Client: The residue that stands out on this site is a phenylalanine on a strand, with a greasy helix beside it and acidic residues not far off. The target is a two-component system response regulator from Bacteroidota, and the binder is a 72-residue minibinder. How much of what you tell me about it is measured?

Consultant: None of it. A computational model predicts each complex and scores its interface, so the structures and the changes in binding are all calculated, and whether any design really binds is unknown.

Client: Here are the two sequences, so that we can use numbers.
Target: MNMRLNNEICVLYVDDEPQNLTAFKANFRKIFTVITANNATEALSIINSDQVDVVITDHMMPDISGVDLLEKLKESHPYIGRILITGCNDINIVIEAINRCEVFRFLTKPWVKDDLTETIQASYQENLEKQNESLVATKLVETNQQLEFMLRQKLIS
Starting binder, our first baseline: HPPISYERIEAIFNRRLALARASGGHPKGDLAYEVIREIEALEQRKLTPEEKLEIAQILVELMQALRRAERQ

The two are predicted to dock like this:
């Protein structure tokens, strides 16, 4: 079986507990390209310097919350997949993730490897489709502007 | 209490969405709270945290489908 179906997909996992970072990497490093961060500041630095396709973050972190991180990413990097993992049954956190971050999905700990694999793949595919649709729309606007310019030149000449 | 079905949550979501659009737009976050509050009113009880999280999972899926449809 080929365990590298989407091995070019870059996943950034953010969690303030080093054991969780180690466990995530051990489970997913053969399926995806995996980067880990111990806090949101490190995560933002990585995102600004590397091409990250999907971000998965724990909510409870000491510098800024997972929801705060994902909200920043929605504004600055809208085509990065955004997934929240929470260790508690706090509906207010989940509603904030829905409202502020437009998360692709949220999960509770403990996560199941196959479910998270499918979630990562689906998040990547959704945002790739969204990005491609935006590129097509931009090219149509540029083509229309070029045609209008050419028609105006012929009418003047 | 029996589980609250996906279909019932979807029906409430779609009706609330239609009402929000009729009143000139509505923030998505208020819609999620409104769906949960309506379910609590229909069930005549407060939902447990676990029940609310199950509803939120479905709401995330419905919101994602809505955003996909709006792009088309």
């Amino acid at each position: 079986m080929n365990m590298r179906l989407n091995n070019e997909i870059c996943v950034l996992y953010v969690d303030d507990e080093p054991q969780n970072l180690t466990a995530f990497k051990a489970n997913f490093r053969k399926i995806f390209t995996v980067i880990t961060a111990n806090n949101a500041t490190e995560a933002l630095s990585i995102i600004n310097s590397d091409q990250v396709d999907v971000v998965i973050t724990d909510h409870m972190m000491p510098d800024i919350s997972g929801v705060d991180l994902l909200e920043k990413l929605k504004e600055s990097h809208p085509y990065i997949g955004r997934i929240l993992i929470t260790g508690c049954n706090d509906i207010n956190i989940v509603i904030e993730a829905i409202n502020r971050c437009e998360v692709f999905r949220f999960l509770t700990k403990p996560w199941v490897k196959d479910d998270l694999t499918e979630t990562i793949q689906a998040s990547y595919q959704e945002n790739l489709e969204k990005q491609n649709e935006s590129l097509v729309a931009t090219k149509l606007v540029e083509t229309n502007q070029q045609l209008e310019f050419m028609l105006r030149q012929k009418l003047i000449s | 209490h029996p589980p609250i079905s996906y279909e019932r949550i979807e029906a409430i979501f779609n009706r609330r969405l239609a009402l929000a659009r009729a009143s000139g737009g509505h923030p998505k976050g208020d819609l999620a709270y409104e769906v949960i509050r309506e379910i609590e009113a229909l069930e005549q009880r407060k939902l447990t945290p676990e029940e609310k999280l199950e509803i939120a999972q479905i709401l995330v899926e419905l919101m994602q489908a809505l955003r996909r449809a709006e792009r088309q």

Consultant: That phenylalanine is the target's F106. In the baseline, the binder's helix 3 lies over it, with L53, A56, Q57 and V60 all touching it. Further along the same helix, R68 and R71 form salt bridges with the target's acids. K28 and G29, in a loop, reach the target's E102 and N99.

Client: Start in the middle of helix 3, then. V60->E: keep or toss, binding-wise?

Consultant: Toss; predicted binding worsens by a wide margin, and the baseline stays. V60 packs on the target's I98 and F106, both hydrophobic. With E60 the model no longer settles on a pose it trusts. The likely reason is that a charged side chain is a poor match for that greasy surface.

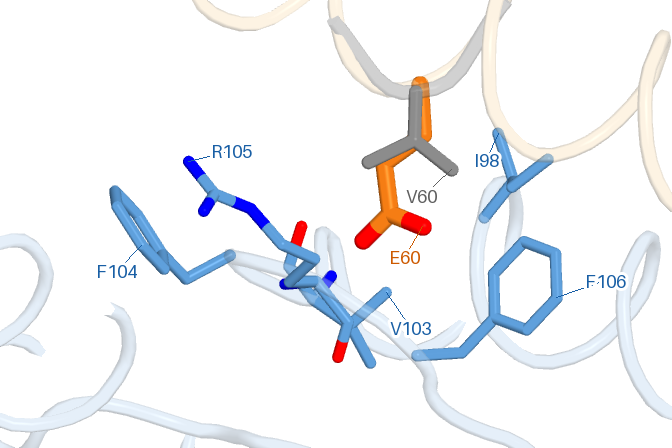
V60->E laid onto the earlier design's pose, with the old side chain in gray, the new one in orange and the target's I98, V103, F104, R105 and F106 in blue. Throughout, dashed lines are the polar contacts of just the one model drawn; the text counts only contacts that most of the models share.

Client: Would R68->D be considered an affinity-maturing mutation?

Consultant: No, it is predicted to erode affinity severely, so the baseline is unchanged. R68, on helix 3, forms a salt bridge with the target's E126. D68 would bring a negative charge towards another negative charge, and repulsion probably contributes to the loss of a reliable pose.

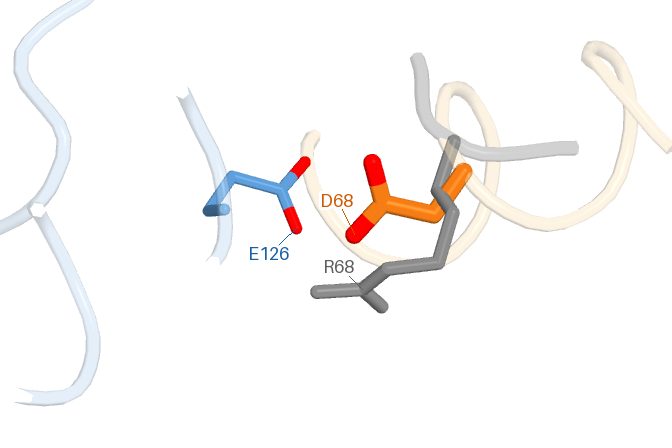
R68->D laid onto the earlier design's pose, with the target's E126.

Client: Next, a design with two mutations, K28->R in the loop and Q57->M on helix 3. Tag it better, worse or tie.

Consultant: Tie, as predicted, and the baseline stays. K28 has a salt bridge with the target's E102, while R28 packs on N99 instead. Q57 packs on F106, and M57 covers both F106 and T108. Nearby, A56 picks up I91 and V94 but lets go of F106, V60 gains R105, K52 loses I91 and L53 loses V94. The gains and losses may simply cancel out.

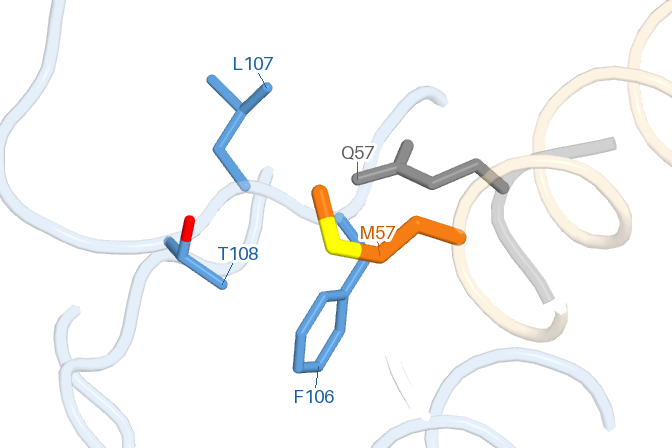
Q57->M beside the target's F106, L107 and T108.

Client: Does combining I36->V with R71->K reduce the binder's affinity for the target?

Consultant: Yes, the model expects a large reduction, and the baseline stands. I36, on helix 2, packs on the target's I91. R71, towards the end of helix 3, bridges E126 and E133 and packs on K130. Both replacements are conservative, since valine is still greasy and lysine still positive, yet no dependable pose comes back. The contacts don't explain so large a drop, and the pairing hides which mutation matters more.

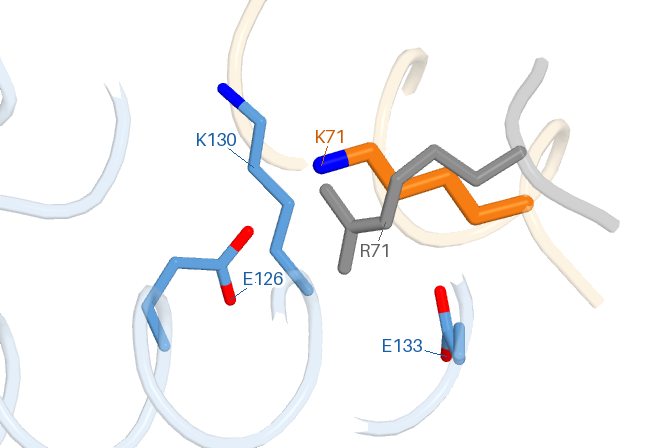
R71->K laid onto the earlier design's pose, with the target's E126, K130 and E133.

Client: G29->A in the loop together with Q64->H on helix 3: keep or toss, binding-wise?

Consultant: Either; predicted binding is about the same, so the baseline isn't replaced. Residue 29 holds the target's N99 through its own backbone, and A29 keeps that hydrogen bond while adding a little packing on N99. Q64 packs on F104, and H64 does too, reaching E126 as well. The original contacts survive, which fits a neutral result.

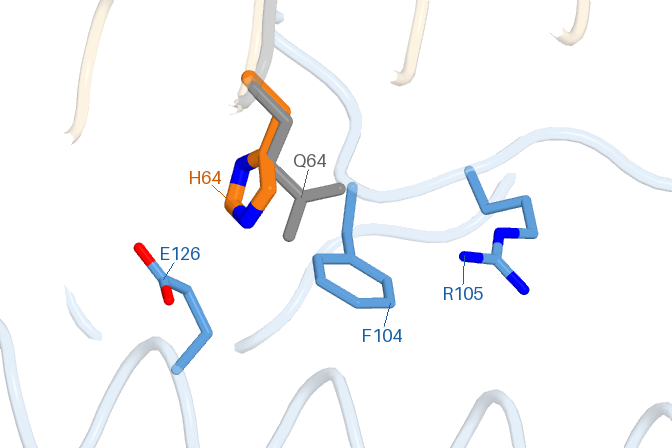
Q64->H near the target's F104, R105 and E126.

Client: Back to the end of helix 3. Would R71->E count as affinity-maturing?

Consultant: No, affinity is predicted to fall steeply, and the baseline stays. R71 is the residue that bridges the target's E126 and E133. E71 reverses its charge and faces two acids with a third. Repulsion is the likely cause, and the model can't place this design with any confidence.

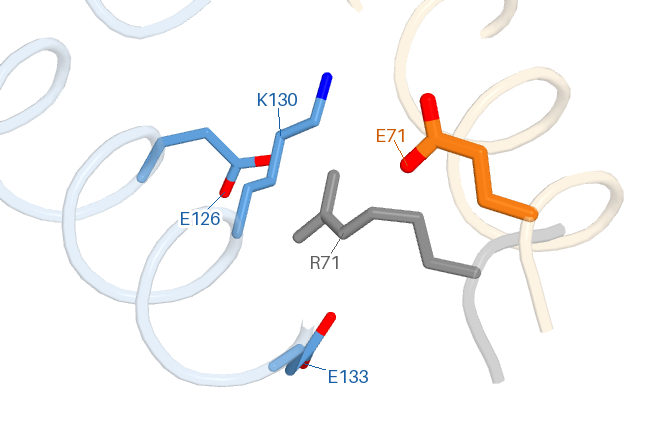
R71->E beside the target's E126, K130 and E133.

Client: A56->L, in the stretch of helix 3 that faces F106. Better, worse or tie?

Consultant: Better, by the model's estimate, and it becomes the new baseline. A56 touches only the target's F106. L56 reaches I91, V94, I95, I98 and F106, so a larger greasy side chain probably fills space that alanine leaves empty. Q57's side chain also gains a hydrogen bond to the backbone of F106, while L53 gives up V94.

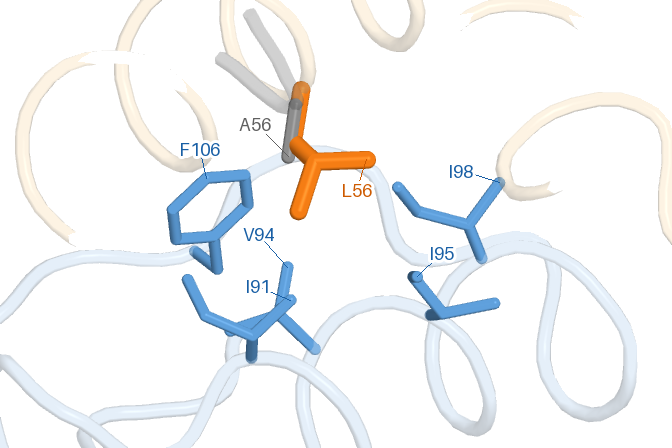
A56->L among the target's I91, V94, I95, I98 and F106.

Client: From that new baseline, does L53->F with L56->I reduce the affinity?

Consultant: Yes, and by a lot, according to the prediction; the baseline keeps L53 and L56. L53 packs on the target's C88, I91 and F106, and L56 covers its five hydrophobic neighbours. With F53 and I56 the predicted pose can't be relied on. Both replacements are hydrophobic, so a change of shape in a close-fitting patch may be to blame, but the two can't be separated here.

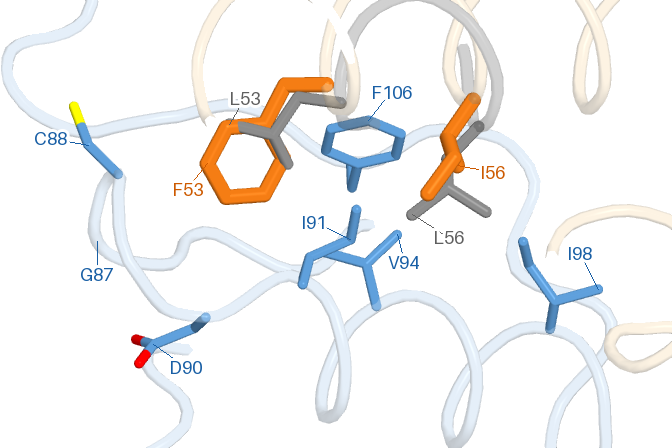
L53->F and L56->I with the target's G87, C88, D90, I91, V94, I98 and F106.

Client: Y33->F on helix 2, paired with L56->F on helix 3: keep or toss?

Consultant: Toss; binding is predicted to be much worse, and the baseline holds. Y33 makes a hydrogen bond to the target's N92 and packs on I95. F33 lacks the hydroxyl group, so it can't make that bond with its side chain. F56 puts a bulky ring where L56 touches five target residues. Either change could hurt, and with no trustworthy pose neither can be singled out.

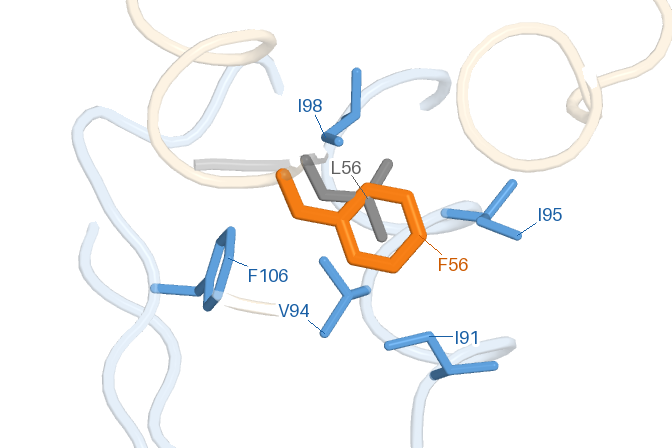
L56->F among the target's I91, V94, I95, I98 and F106.

Client: Two arginines at once now, G29->R in the loop and Q57->R on helix 3. Affinity-maturing?

Consultant: Yes, it is predicted to mature affinity, and both mutations carry forward into the baseline. The contacts don't show why. Position 29 has no steady contact with the target before or after. Q57 gives up its hydrogen bond to the backbone of F106, though R57 still packs on that ring. L53 gains T108, and L56 loses I91. The credit belongs to the pair, not to either arginine.

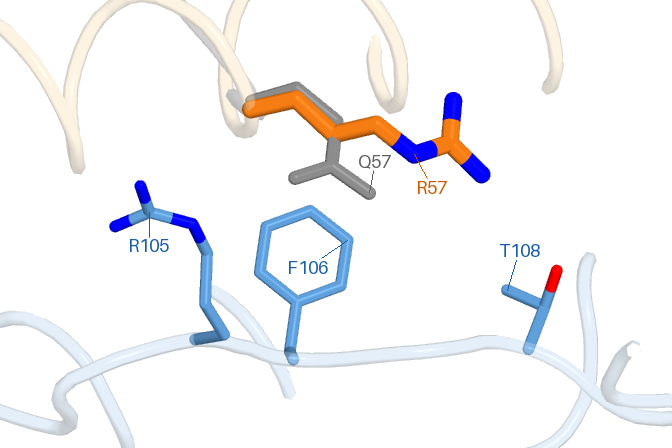
Q57->R near the target's R105, F106 and T108.

Client: L56->I once more, this time with R67->F on helix 3. What is the tag?

Consultant: Worse, and far worse at that, in the model's ranking; the baseline stays. L56 packs on the target's V94, I95, I98 and F106. R67 packs on E102 and forms a salt bridge with it, which phenylalanine can't do. That lost charge pairing is a plausible part of the damage, but I56 changes too, and no pose is reliable enough to divide the blame.

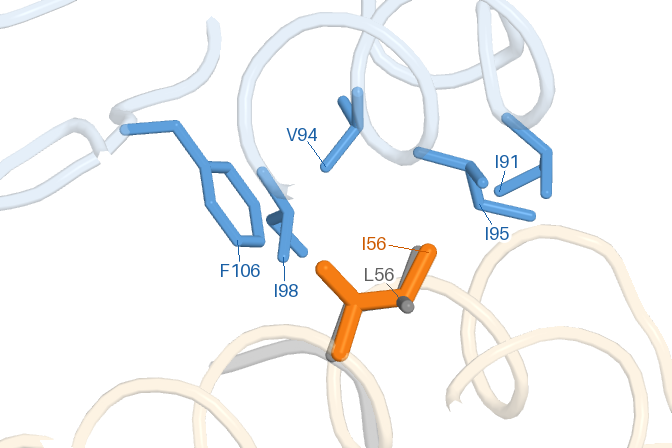
L56->I laid onto the earlier design's pose, with the target's I91, V94, I95, I98 and F106.

Client: Does I36->L on helix 2, with Q64->N on helix 3, reduce the binder's affinity?

Consultant: No, it is predicted to raise it, and both mutations join the baseline. I36 only grazes the target's I95, and L36 makes equally light contact with I91 and I95. Q64 packs on F104. N64 keeps that packing, and its side chain adds a hydrogen bond to F104's backbone. That new polar contact is the clearest visible gain, though the two mutations are not tested apart.

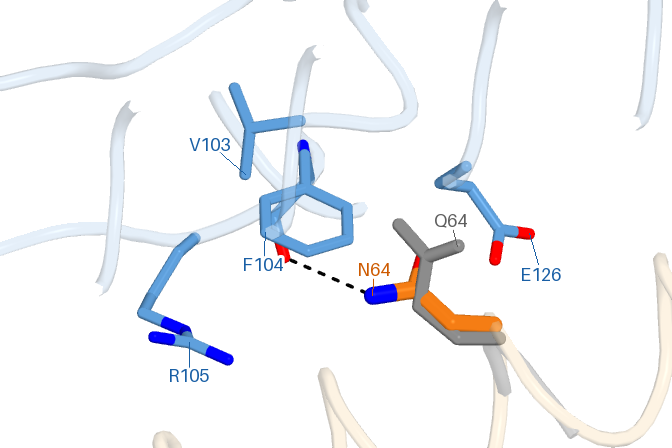
Q64->N by the target's V103, F104, R105 and E126.

Client: R67->Y by itself: keep or toss, binding-wise?

Consultant: Toss; predicted binding worsens, though not disastrously, and R67 stays in the baseline. Y67 still packs on the target's E102 but loses the salt bridge, as an uncharged side chain must. L53 also drops its contact with T108. Since this is a single mutation, the drop belongs to it, and the missing charge pairing is the probable reason.

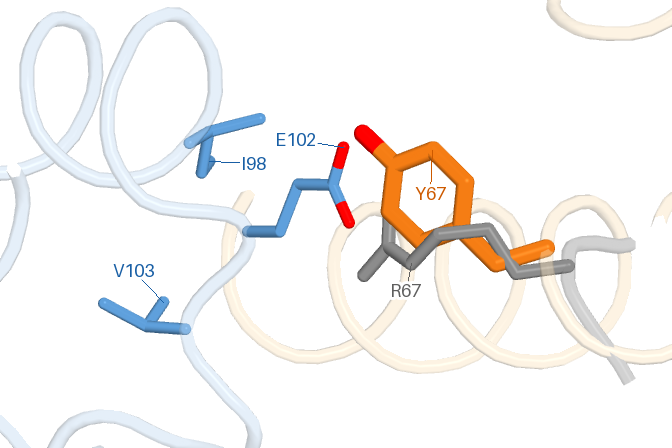
R67->Y beside the target's I98, E102 and V103.

Client: Would R29->E in the loop, together with V60->F on helix 3, be affinity-maturing?

Consultant: No, the prediction is a heavy loss of affinity, and the baseline is kept. R29 now makes a backbone hydrogen bond to the target's N99, and V60 packs on I98 and F106. F60 is still hydrophobic but much larger, so crowding is possible, while E29 reverses a charge. The model finds no convincing pose, and the pair leaves the cause open.

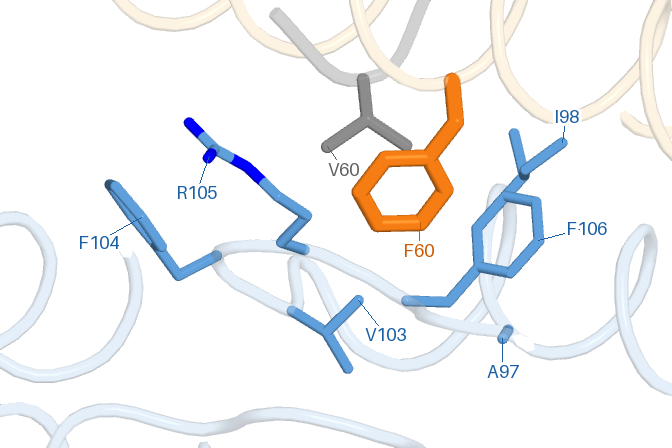
V60->F with the target's A97, I98, V103, F104, R105 and F106.

Client: N64->R, close to F104. Better, worse or tie?

Consultant: Tie, on the predicted ranking, and N64 remains in the baseline. R64 still packs on the target's F104 and gains a salt bridge with E126. In exchange, the hydrogen bond to F104's backbone goes, R71 loses its own bridge to E126, and R64 sits near R105, which is also positive. A new attraction offset by those costs would fit a level result.

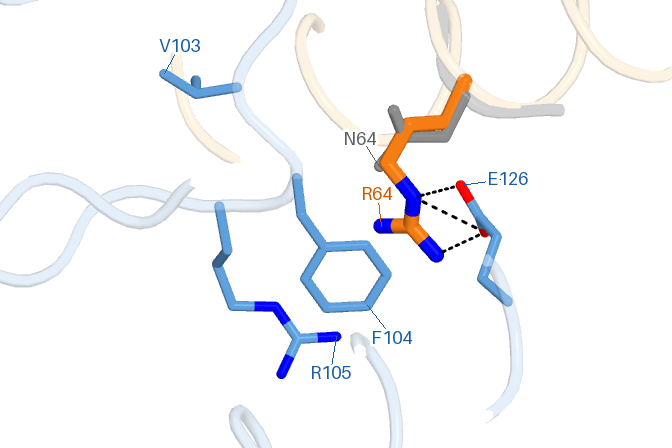
N64->R near the target's V103, F104, R105 and E126.

Client: Does K28->G in the loop reduce affinity for the target?

Consultant: No, it is predicted to leave it as it is, and the baseline doesn't change. K28 only brushes the target's N99 in this baseline, and G28 does the same, so there is little side-chain contact to lose. Elsewhere, Y33 gains a hydrogen bond to N92 and packing on I95, while L53 loses T108.

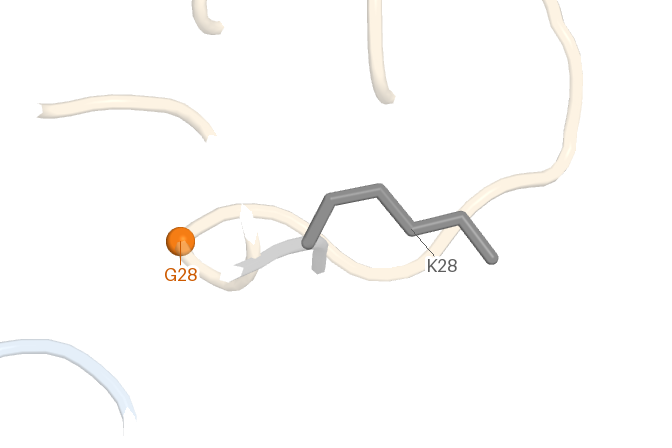
K28->G, with the old binder laid onto the new pose and no target residue close enough to be drawn.

Client: I12->V on helix 1 with R29->P in the loop: keep or toss?

Consultant: Either; the model sees binding as essentially unaffected, and the baseline stays. Position 12 has no steady contact with the target as isoleucine or as valine. P29 keeps the backbone hydrogen bond to N99, and A32 gains packing on I98. With the existing contacts preserved, a flat result is unsurprising.

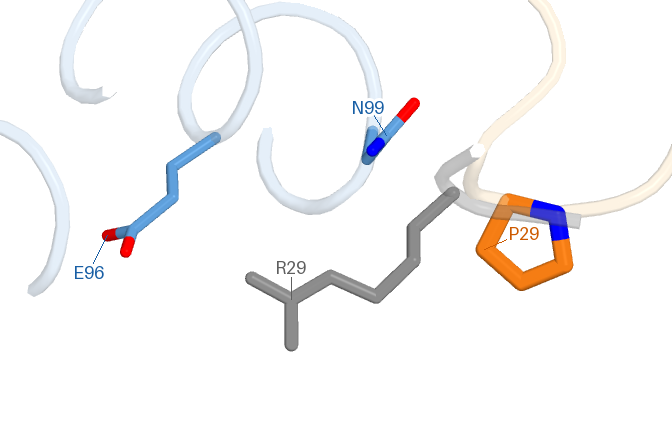
R29->P by the target's E96 and N99.

Client: Would E61->D with R71->Y, both on helix 3, mature the affinity?

Consultant: No, it is predicted to erode it, by a clear but not extreme amount, so the baseline stands. E61 forms a salt bridge with the target's R105, and the shorter D61 hardly reaches it. R71 bridges E126 and E133 and packs on K130, whereas Y71 finds no lasting contact. Lost charge pairing at both positions probably matters, in proportions this design can't show.

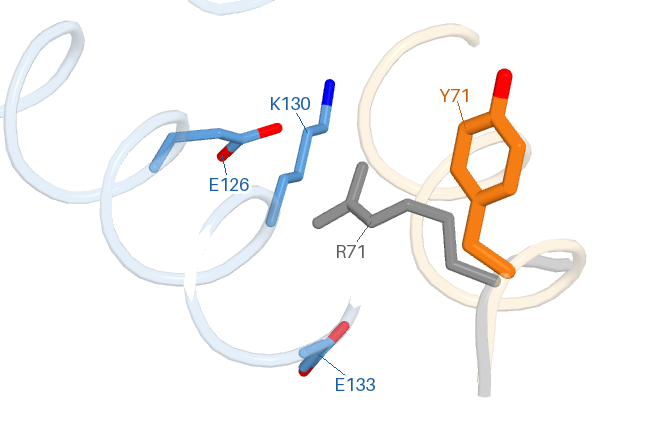
R71->Y beside the target's E126, K130 and E133.

Client: And V60->L with R67->F, again on helix 3. What tag does that get?

Consultant: Worse, by a large predicted margin, and the baseline is retained. V60 packs on the target's I98 and F106. L60 shifts to F104, R105 and F106, giving up I98. R67 loses both its packing and its salt bridge with E102, because F67 makes no steady contact. L53 gains V94, which evidently doesn't compensate. The lost charge pairing is a likely contributor, but the share due to L60 is unknown.

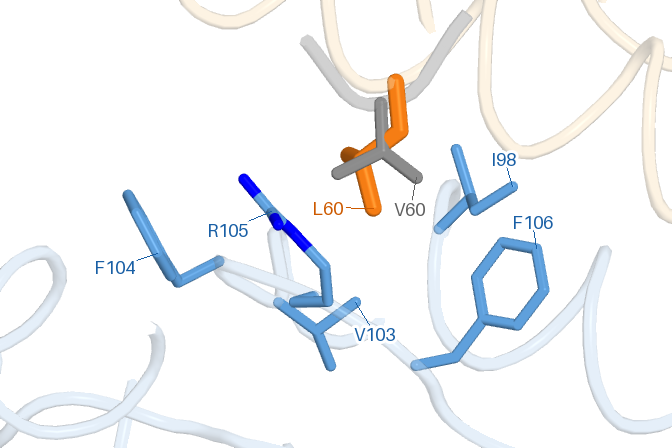
V60->L with the target's I98, V103, F104, R105 and F106.

Client: So which design is the best overall?

Consultant: The current baseline, the one that took in I36->L and Q64->N. It also carries A56->L, G29->R and Q57->R, and it is predicted to bind far better than the starting design.
Best design: HPPISYERIEAIFNRRLALARASGGHPKRDLAYEVLREIEALEQRKLTPEEKLEILRILVELMNALRRAERQ

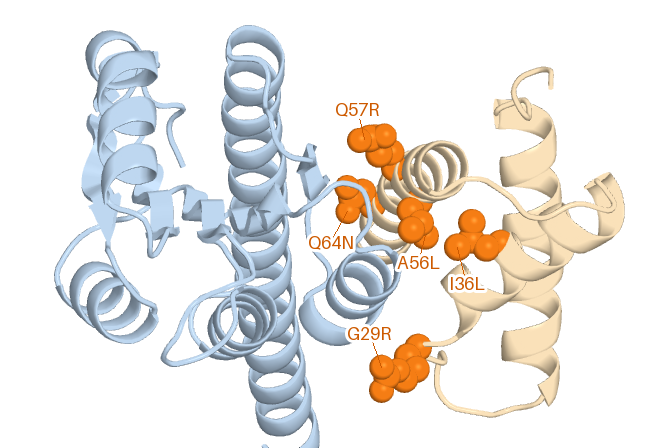
The whole final complex, with the target in pale blue, the binder in pale orange and the side chains that differ from the start as orange spheres.

Client: What does this target want from a binder, then?

Consultant: The predictions favor a helix with a greasy middle and a positively charged end. In the middle, L53, L56 and V60 cover the target's F106 and the hydrophobic side of its helix, from I91 to I98. Position 56 has the clearest lesson: leucine beats alanine on its own. Isoleucine and phenylalanine there appear only in designs that fail badly, always with a second mutation, so they are suspects rather than proven faults. At 60, a charge is strongly disfavored. Leucine and phenylalanine also do poorly there, but only in combinations, so valine is the safer choice.

Client: And the charged end?

Consultant: Keep arginine at 67, 68 and 71, facing the target's E102, E126 and E133. Acids at 68 and 71 are predicted to be very harmful, and tyrosine at 67 costs affinity by itself. Lysine and tyrosine at 71 also lose, though each comes with another mutation. Keeping E61 opposite the target's R105 looks sensible, on similarly shared evidence.

Client: Where is there freedom?

Consultant: At 64, asparagine comes with a predicted gain, and its side chain can bond to F104's backbone, while histidine and arginine roughly break even. Position 57 accepts glutamine, methionine or arginine over F106. In the loop, 28 tolerates lysine, arginine or glycine. Position 29 works mainly through its backbone to N99, so alanine, arginine and proline all pass. Glutamate there is best avoided, with the caution that its one failure is shared with V60->F.